Computed single and paired swaps in a three-helix minibinder against the flagellar protein FliS

The target is the bacterial flagellar protein FliS.

Target sequence: MQNYTTLNNRRPNMNPYLVKDILEATQQQLVIKLYDLAIVSCKKHELRKTNNAIQALIDALNFEEENASQIATGLFKLYKYCQDQMRNSNYPIVVRILSELRESWVSVFNNN

Starting binder sequence: SEKEAKREALEAELEAVVDAGGDVNEVVEDYIRKADDDDDDDFDAVLDLIVALIKLLRRRRRAQ

Backbone model:
Amino acid sequence: MQNYTTLNNRRPNMNPYLVKDILEATQQQLVIKLYDLAIVSCKKHELRKTNNAIQALIDALNFEEENASQIATGLFKLYKYCQDQMRNSNYPIVVRILSELRESWVSVFNNN
Amino acid sequence: SEKEAKREALEAELEAVVDAGGDVNEVVEDYIRKADDDDDDDFDAVLDLIVALIKLLRRRRRAQ
């Protein structure tokens, strides 16, 4: 049985390209990265990580802009629903909702 | 809470560095490096960073 050691002694889950991507990202790309983090952790059935990533989406909502506040309220309710579904182990519905929202934002960002 | 205060301190440090023309990359890398060795803490640190950067970029866009 062979032992292994990472080459740079860093944690194996820390992706150096993720850090670089975050530093170079626009605001819109950062929102997409939050969705991707939540979706990946949800597919792994990781309750704490998923609900923390969804909480980050909630924390990033913009209620201060007049045109955005109505959408932000709807998203808040949908994110809270997803967190509740995670607590009931209903992972597929959460993946579906987050993936559809992600694609909707990608479409919006590409048209602007 | 302690996590919320840590995130707010990150946002303030990032804003100060941008205003001084400094290197944001070093602040970000230090924040990630100082996270505990637990995989869960690294994940949370990345979330904190992303939220702080979104809020920083949004605030600076509004100031234009």
């Amino acid at each position: 049985m062979q032992n292994y050691t990472t080459l740079n002694n860093r944690r194996p889950n820390m992706n150096p390209y993720l850090v670089k991507d975050i530093l170079e990202a626009t605001q819109q790309q950062l929102v997409i990265k939050l969705y991707d983090l939540a979706i990946v952790s949800c597919k792994k059935h990781e309750l704490r990580k998923t609900n923390n990533a969804i909480q980050a989406l909630i924390d990033a909502l913009n209620f201060e802009e007049e045109n955005a506040s109505q959408i932000a309220t709807g998203l808040f309710k949908l994110y809270k629903y997803c967190q509740d579904q995670m607590r009931n182990s209903n992972y597929p519905i959460v993946v579906r909702i987050l993936s559809e929202l992600r694609e909707s934002w990608v479409s919006v960002f590409n048209n602007n | 809470s302690e996590k919320e205060a840590k995130r707010e301190a990150l946002e303030a440090e990032l804003e100060a560095v941008v205003d001084a023309g400094g290197d944001v990359n070093e602040v970000v890398e230090d924040y990630i490096r100082k996270a505990d060795d637990d995989d869960d803490d690294d994940f949370d640190a990345v979330l904190d960073l992303i939220v702080a950067l979104i809020k920083l970029l949004r605030r600076r866009r509004r100031a234009q």

Everything below is computed rather than measured: the structures are models, and each verdict on a swap rests on how a structure prediction model rates the interface, not on a binding experiment.

The first round made Lys3→Glu + Phe43→Leu, and the pair is predicted to impair binding, so the starting design remained the parent. Phe43, on the binder's helix 3, had packed against the target's Leu37, Lys49 and Ala53; Leu43 kept only Lys49. Lys3, on helix 1, had made slight contact with the target's Asn52, and Glu3 made none that lasted. The binder also shifted, and its Arg7 lost a salt bridge to the target's Asp59. Leucine is smaller than phenylalanine and has no ring, which may explain the thinner packing.

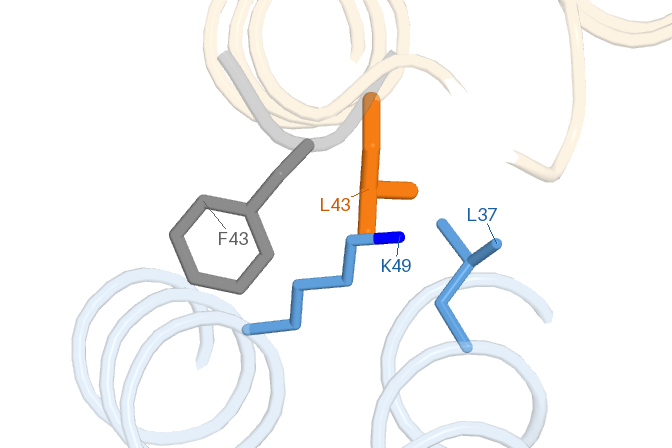
Close-up of Phe43→Leu, old side chain gray, new one orange and target residues Leu37 and Lys49 blue, with the old binder laid onto the new pose. Throughout, dashed lines are the polar contacts of just the one model drawn; some don't hold up in repeat predictions, and the text doesn't count them.

The second round paired Val28→Lys + Ile54→Met, a large predicted loss, and neither swap was kept. In the parent, Val28 on helix 2 packed on the target's Leu23, while Ile54 on helix 3 sat against Gln27, Leu30, Val31 and Ala60. With both changed, the model could not settle on a binding arrangement. A likely reason is that a charged lysine suits a greasy contact poorly, though the methionine may have contributed.

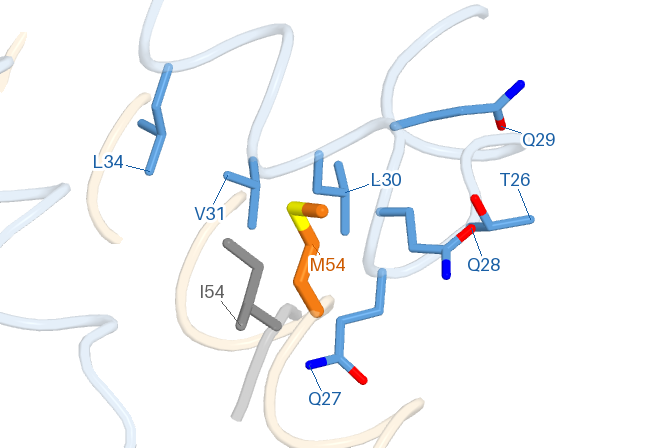
Close-up of Ile54→Met, with target residues Thr26, Gln27, Gln28, Gln29, Leu30, Val31 and Leu34 drawn and the variant laid onto the earlier design's pose.

Next came Glu29→Asp + Arg61→Ala, for which predicted binding is improved; both swaps were carried forward into a new parent. Glu29 on helix 2 had no lasting contact, whereas Asp29 formed a salt bridge with the target's Lys33. On helix 3, Arg61 had only brushed Gln27, and Ala61 packed on Leu23. The pose shifted too: the binder's Asn25 moved from Leu23 to Gln29, and Arg7 lost its bridge to Asp59. The new pairing of opposite charges probably helped, but the two swaps were not separated.

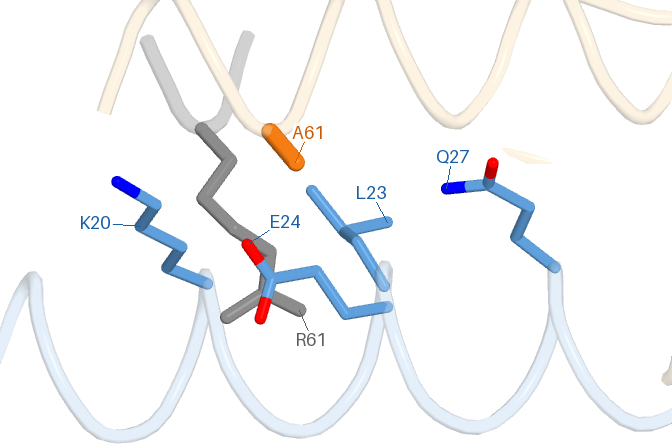
Close-up of Arg61→Ala, with target residues Lys20, Leu23, Glu24 and Gln27 drawn.

The fourth round introduced Asp44→Trp + Arg62→Asn. It is predicted to destabilize the complex severely, and the parent stood. Asp44, on helix 3, had a salt bridge with the target's Arg48 and a hydrogen bond to Asn52; Arg62, near the end of that helix, had a salt bridge with Glu64. No dependable pose came back for the variant. Both swaps removed a charge that had faced its opposite, a plausible cause of the loss.

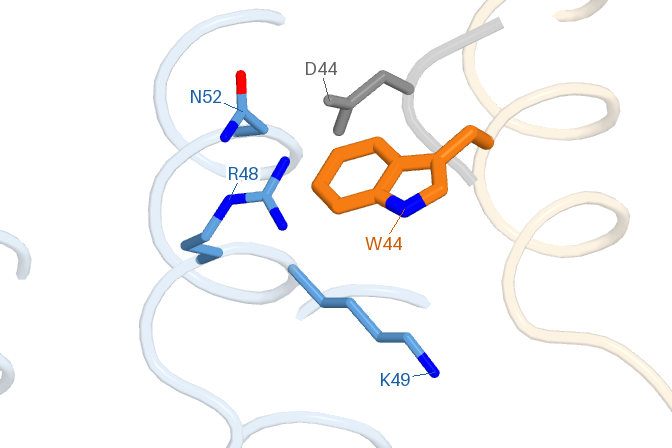
Close-up of Asp44→Trp, with target residues Arg48, Lys49 and Asn52 drawn.

With Phe43→Trp + Ala61→Leu, predicted binding is essentially unchanged, and the parent was retained. Trp43 still packed on the target's Leu37 and Lys49, adding Ser41 and a hydrogen bond to the backbone of Lys49. Leu61 reached Lys20 and Glu24 as well as Leu23. Against that, the binder's Gln64 let go of Val19 and Lys20. The added contacts may have been offset by those lost at the end of the chain.

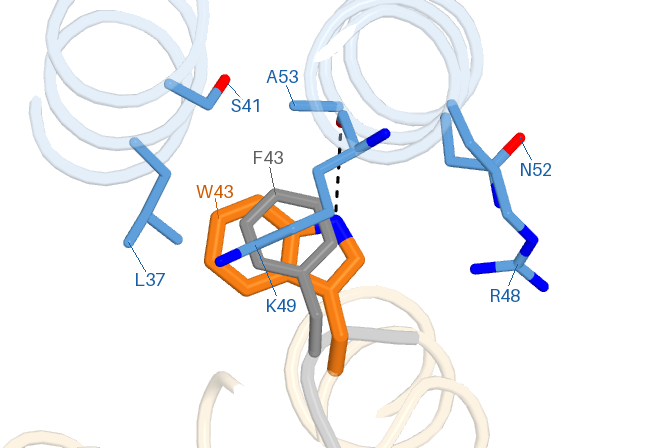
Close-up of Phe43→Trp, with target residues Leu37, Ser41, Arg48, Lys49, Asn52 and Ala53 drawn.

Val24→Phe + Arg62→Asn followed, giving a predicted loss, and neither was adopted. Val24, on helix 2, had packed on the target's Thr26 and Leu30; the bulkier Phe24 held only Thr26. Asn62 no longer had the salt bridge that Arg62 made with Glu64, and Gln64 lost Val19. Loss of the charge pair at position 62 is one likely contributor, but the round cannot separate it from the change at 24.

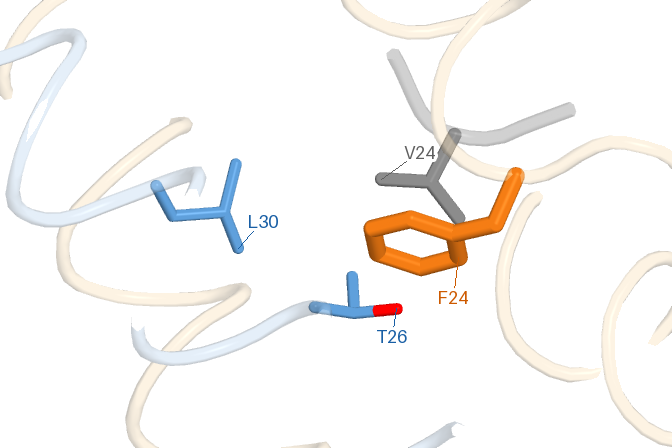
Close-up of Val24→Phe, with target residues Thr26 and Leu30 drawn.

The seventh round combined Val28→Asp + Arg60→Ile, and the result was a large predicted loss that left the parent in place. Val28 now packed on the target's Leu30 and Lys33, while Arg60 on helix 3 only grazed Leu23. The variant gave no trustworthy pose. Placing a charge against Leu30 is the probable problem, even with Lys33 close by.

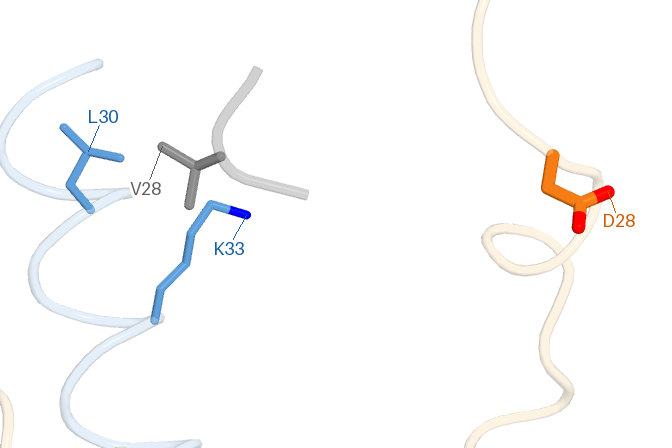
Close-up of Val28→Asp, with target residues Leu30 and Lys33 drawn and the variant laid onto the earlier design's pose.

Arg58→Thr + Arg60→Tyr, both on helix 3, is predicted to impair binding, so the parent kept its arginines. Arg58 had hydrogen bonds to the target's Gln27 and to the backbone of Ala60, and packed on Gln27 and Asn62. Thr58 retained only the bond to Gln27. Tyr60 did gain packing on Leu23, but the binder's Leu53 lost Leu30 and Gln64 lost Lys20. Threonine is much shorter than arginine, which would fit the contacts that vanished.

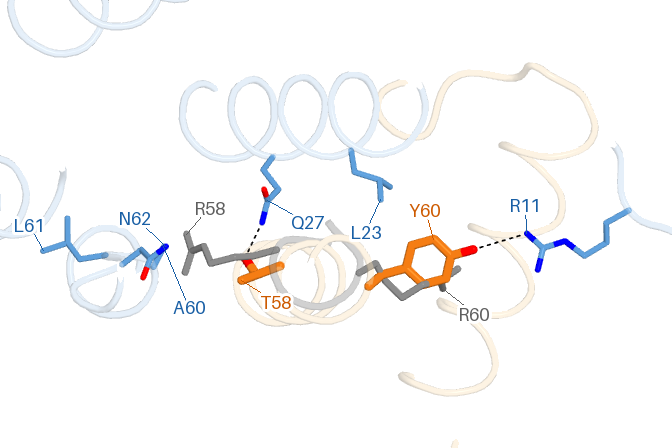
Close-up of Arg58→Thr and Arg60→Tyr, with target residues Arg11, Leu23, Gln27, Ala60, Leu61 and Asn62 drawn.

The ninth round held Leu53→Val + Ile54→Phe, two neighbors on helix 3. The predicted loss was large, and both were dropped. Val53 still packed on the target's Leu30, and Phe54 on the same Gln27, Leu30, Val31 and Ala60 as before. Elsewhere, Val24 lost Thr26, Ala61 lost Leu23 and Lys55 lost its hydrogen bond to the backbone of Asp59. These losses hardly seem enough for so large a drop; the bulk of phenylalanine may strain the fit.

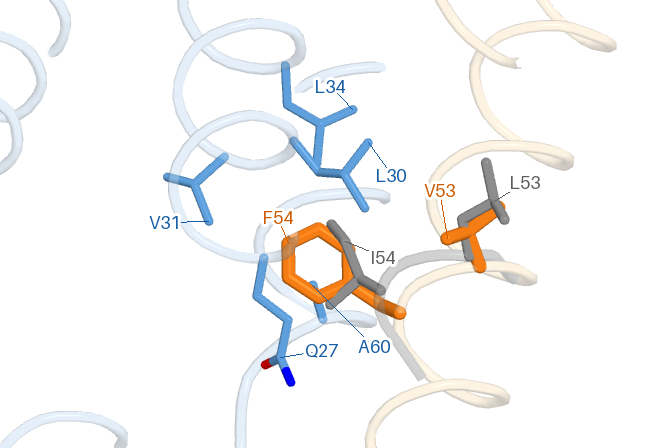
Close-up of Leu53→Val and Ile54→Phe, with target residues Gln27, Leu30, Val31, Leu34 and Ala60 drawn.

Ala16→Pro + Asn25→Val is predicted to stabilize the complex, and the pair was carried forward as part of a new parent. Position 16, on helix 1, had no lasting contact with the target before or after. On helix 2, Asn25 had a hydrogen bond to Gln29 and packed on Gln29 and Lys33; Val25 kept only the packing on Gln29. The binder's Arg62 gained packing on Glu65, while Val24 lost Thr26. The contacts do not account for the gain, nor show which swap mattered.

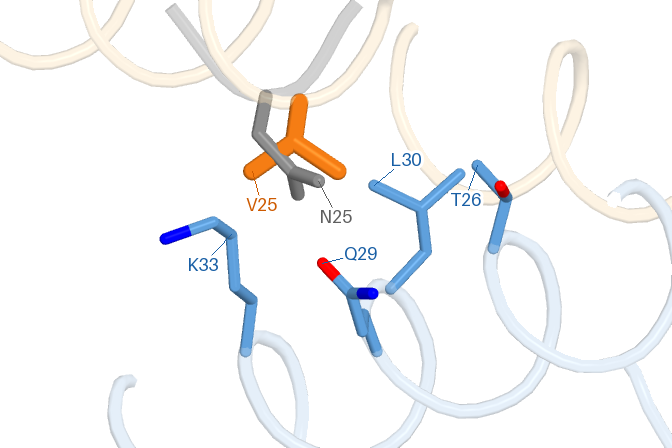
Close-up of Asn25→Val, with target residues Thr26, Gln29, Leu30 and Lys33 drawn.

The next round, Val18→Leu + Val46→Arg, brought a large predicted loss, and the parent was unchanged. Position 18, on helix 1, stayed clear of the target. Position 46, on helix 3, made slight contact with Leu37 whether valine or arginine, and the only other change was Arg62 losing Glu65. The contacts explain little here; a charged arginine beside a leucine is one possible cause.

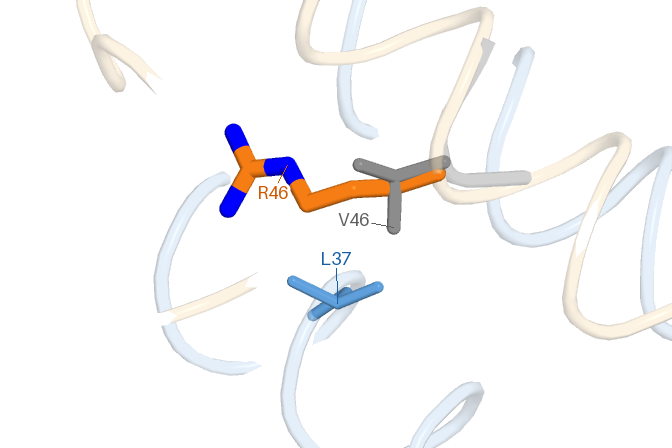
Close-up of Val46→Arg, with target residue Leu37 drawn.

For Phe43→Val + Ile54→Leu, predicted binding is reduced, and neither swap was kept. Val43 held the target's Lys49 but lost Leu37, and Leu54 kept Gln27, Leu30 and Val31 but lost Ala60. The binder's Asp37 gained salt bridges with Lys44 and Lys49, though it also came near the like-charged Glu46. Valine's smaller, non-aromatic side chain probably covers less at position 43, with the change at 54 a possible second cause.

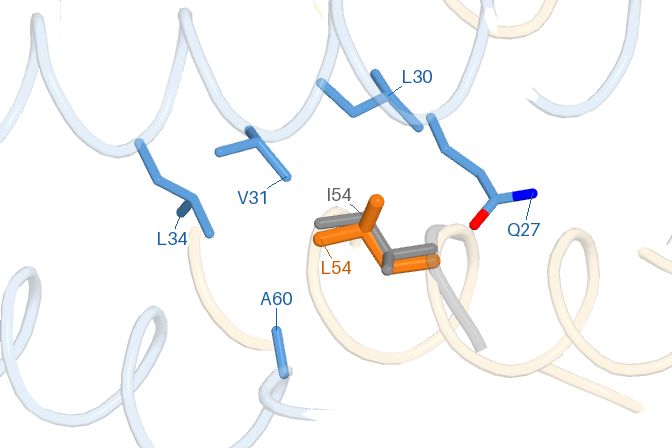
Close-up of Ile54→Leu, with target residues Gln27, Leu30, Val31, Leu34 and Ala60 drawn.

Ala20→Gln + Gly22→Gln left predicted binding about level, and the parent stayed as it was. Residue 20 closes helix 1 and had no lasting contact in either form. Gly22, in the following loop, had just touched the target's Leu7, and Gln22 made no steady contact. Arg62 lost its packing on Glu65. So small a change at the interface is consistent with a flat result.

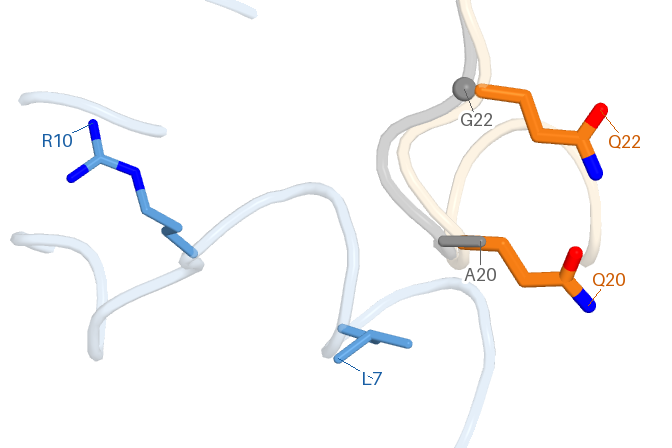
Close-up of Ala20→Gln and Gly22→Gln, with target residues Leu7 and Arg10 drawn.

Two helix 2 positions changed together in Val25→Tyr + Val28→Glu, a large predicted loss, and the parent was kept. The pose moved: Tyr25 left Gln29 for the target's Val40 and Lys43, and Glu28 lost the packing on Leu30 and Lys33. The binder's Asp29 lost its salt bridge to Lys33, although Asp40 gained one with Lys49. A charged side chain in place of Val28 may again be costly, but Tyr25 cannot be ruled out.

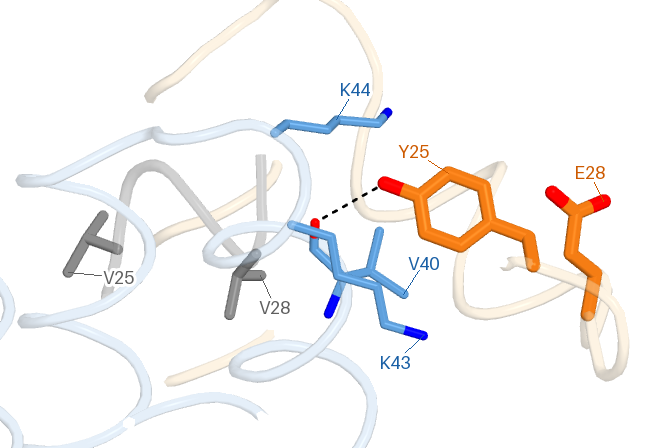
Close-up of Val25→Tyr and Val28→Glu, with target residues Val40, Lys43 and Lys44 drawn and the old binder laid onto the new pose.

Val25→Glu + Ala52→Ser is predicted to impair binding, and both were set aside. Glu25 still packed on the target's Gln29, and position 52, on helix 3, had no lasting contact in either form. The listed contacts therefore do not explain the loss; a charge replacing a nonpolar side chain at 25 is a tentative reason.

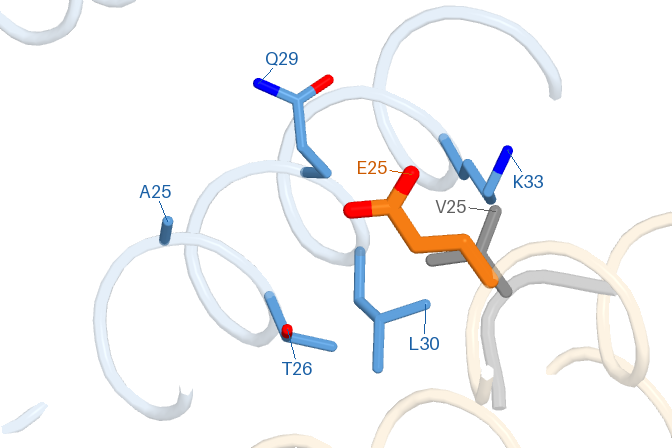
Close-up of Val25→Glu, with target residues Ala25, Thr26, Gln29, Leu30 and Lys33 drawn.

The sixteenth round put in Gly21→Trp + Asp44→Tyr. The predicted loss was large, and the parent held. Gly21, in the loop after helix 1, had only skimmed the target's Arg10, while Asp44 had its salt bridge with Arg48 and hydrogen bond to Asn52. The model found no reliable placement for the variant. Removing the acid that faces Arg48 likely hurt, though the large tryptophan may share the blame.

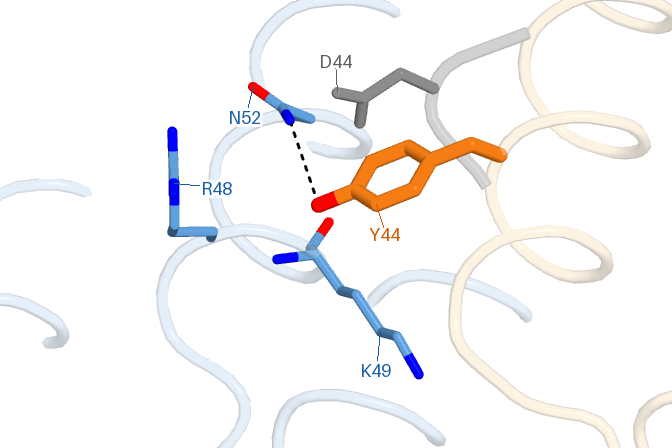
Close-up of Asp44→Tyr, with target residues Arg48, Lys49 and Asn52 drawn.

Ile50→Ala + Ile54→Gln, both on helix 3, is predicted to destabilize the complex by a wide margin; the parent kept both isoleucines. Ile50 had packed on the target's Leu30 and Leu34, and Ile54 on Gln27, Leu30, Val31 and Ala60. The variant's pose could not be trusted. One swap cut the size of a nonpolar side chain and the other made one polar, so a weakened greasy contact is the likely cause.

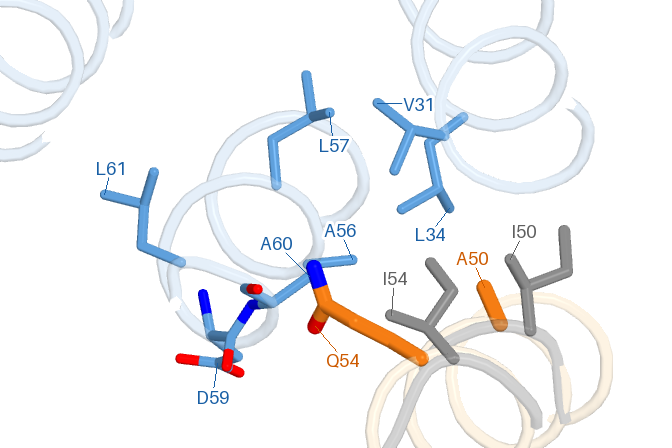
Close-up of Ile50→Ala and Ile54→Gln, with target residues Val31, Leu34, Ala56, Leu57, Asp59, Ala60 and Leu61 drawn and the variant laid onto the earlier design's pose.

Asp40→Leu + Val46→Ile, again on helix 3, gave a predicted gain, and both were carried forward in a new parent. Asp40 had packed on the target's Arg48 and bonded to it through its backbone; Leu40 packed on both Arg48 and Lys49. Ile46, like Val46, only just met Leu37. The binder's Asp44 lost its salt bridge with Arg48, and Val28 lost Lys33. Leucine's nonpolar bulk may suit the carbon chains of Arg48 and Lys49, but Ile46 could also have helped.

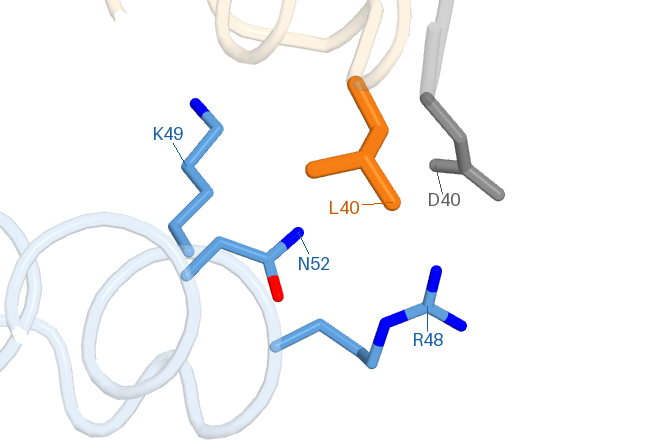
Close-up of Asp40→Leu, with target residues Arg48, Lys49 and Asn52 drawn.

Val24→Ala + Lys55→Gln came next, with predicted binding reduced, and neither was adopted. Ala24 made only light contact with the target's Thr26 and Leu30, and Gln55 kept the hydrogen bond from its side chain to the backbone of Asp59. Nearby on helix 3, Leu53 lost Leu30, Ile54 lost Gln27 and Arg58 lost its hydrogen bond to Gln27. Alanine's smaller size may have loosened helix 2, but the round does not isolate it.

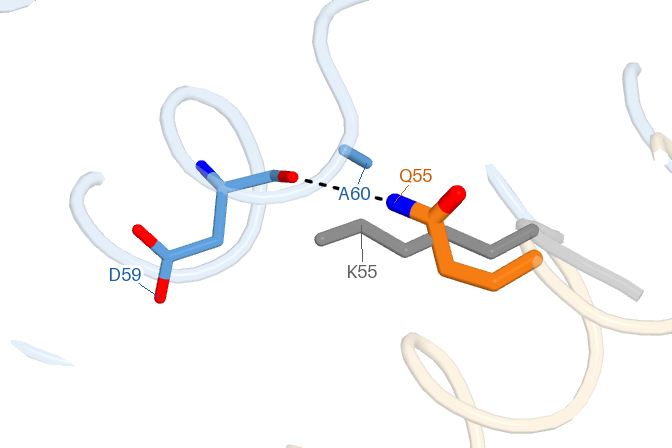
Close-up of Lys55→Gln, with target residues Asp59 and Ala60 drawn.

The best design overall is therefore the parent from the round of Asp40→Leu + Val46→Ile. It differs from the start by Ala16→Pro, Asn25→Val, Glu29→Asp, Asp40→Leu, Val46→Ile and Arg61→Ala, and it carries a large predicted gain over it.

Final binder sequence: SEKEAKREALEAELEPVVDAGGDVVEVVDDYIRKADDDDLDDFDAILDLIVALIKLLRRRARAQ

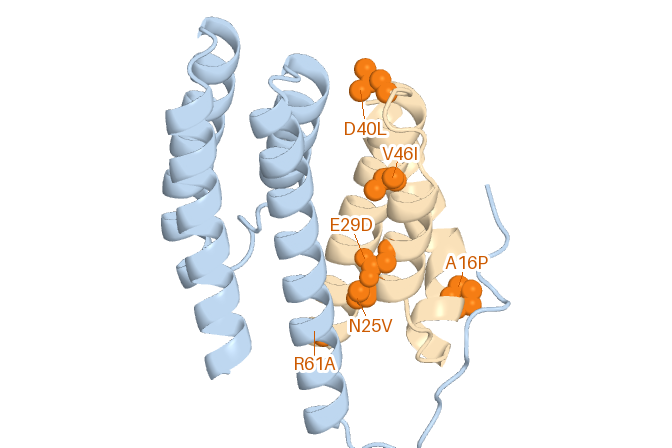
The whole final complex, target pale blue and binder pale orange, with the side chains that differ from the start as orange spheres.

For this target, the predictions favor a nonpolar core on the binder's helix 3. Ile50 and Ile54 cover the target's Leu30, Leu34, Val31 and Ala60, and every replacement at 54 (methionine, phenylalanine, leucine or glutamine) came with a loss, always beside a second swap. Position 43 seems to want an aromatic ring against Leu37 and Lys49: tryptophan held level, while leucine and valine accompanied losses. On helix 2, position 28 is best left as valine, since lysine, aspartate and glutamate all coincided with large losses. Valine is also favored at 25, though less surely.

Around that core, charge should answer charge: Asp29 faces the target's Lys33, Asp37 faces Lys44 and Lys49, and Arg62 faces Glu64 and Glu65. Asp44 should stay, as both aromatic replacements went with large losses; in the final model it bonds to Asn52. Arg58 looks worth keeping for its reach to Gln27, Asn62 and the backbone of Ala60. Not every site near a charge needs one, however, as leucine at 40 lies along Arg48 and Lys49 in the best design. The main things to avoid are charged or polar groups in the nonpolar core and smaller side chains at 43. Because every round changed two residues, these remain leanings to test one swap at a time.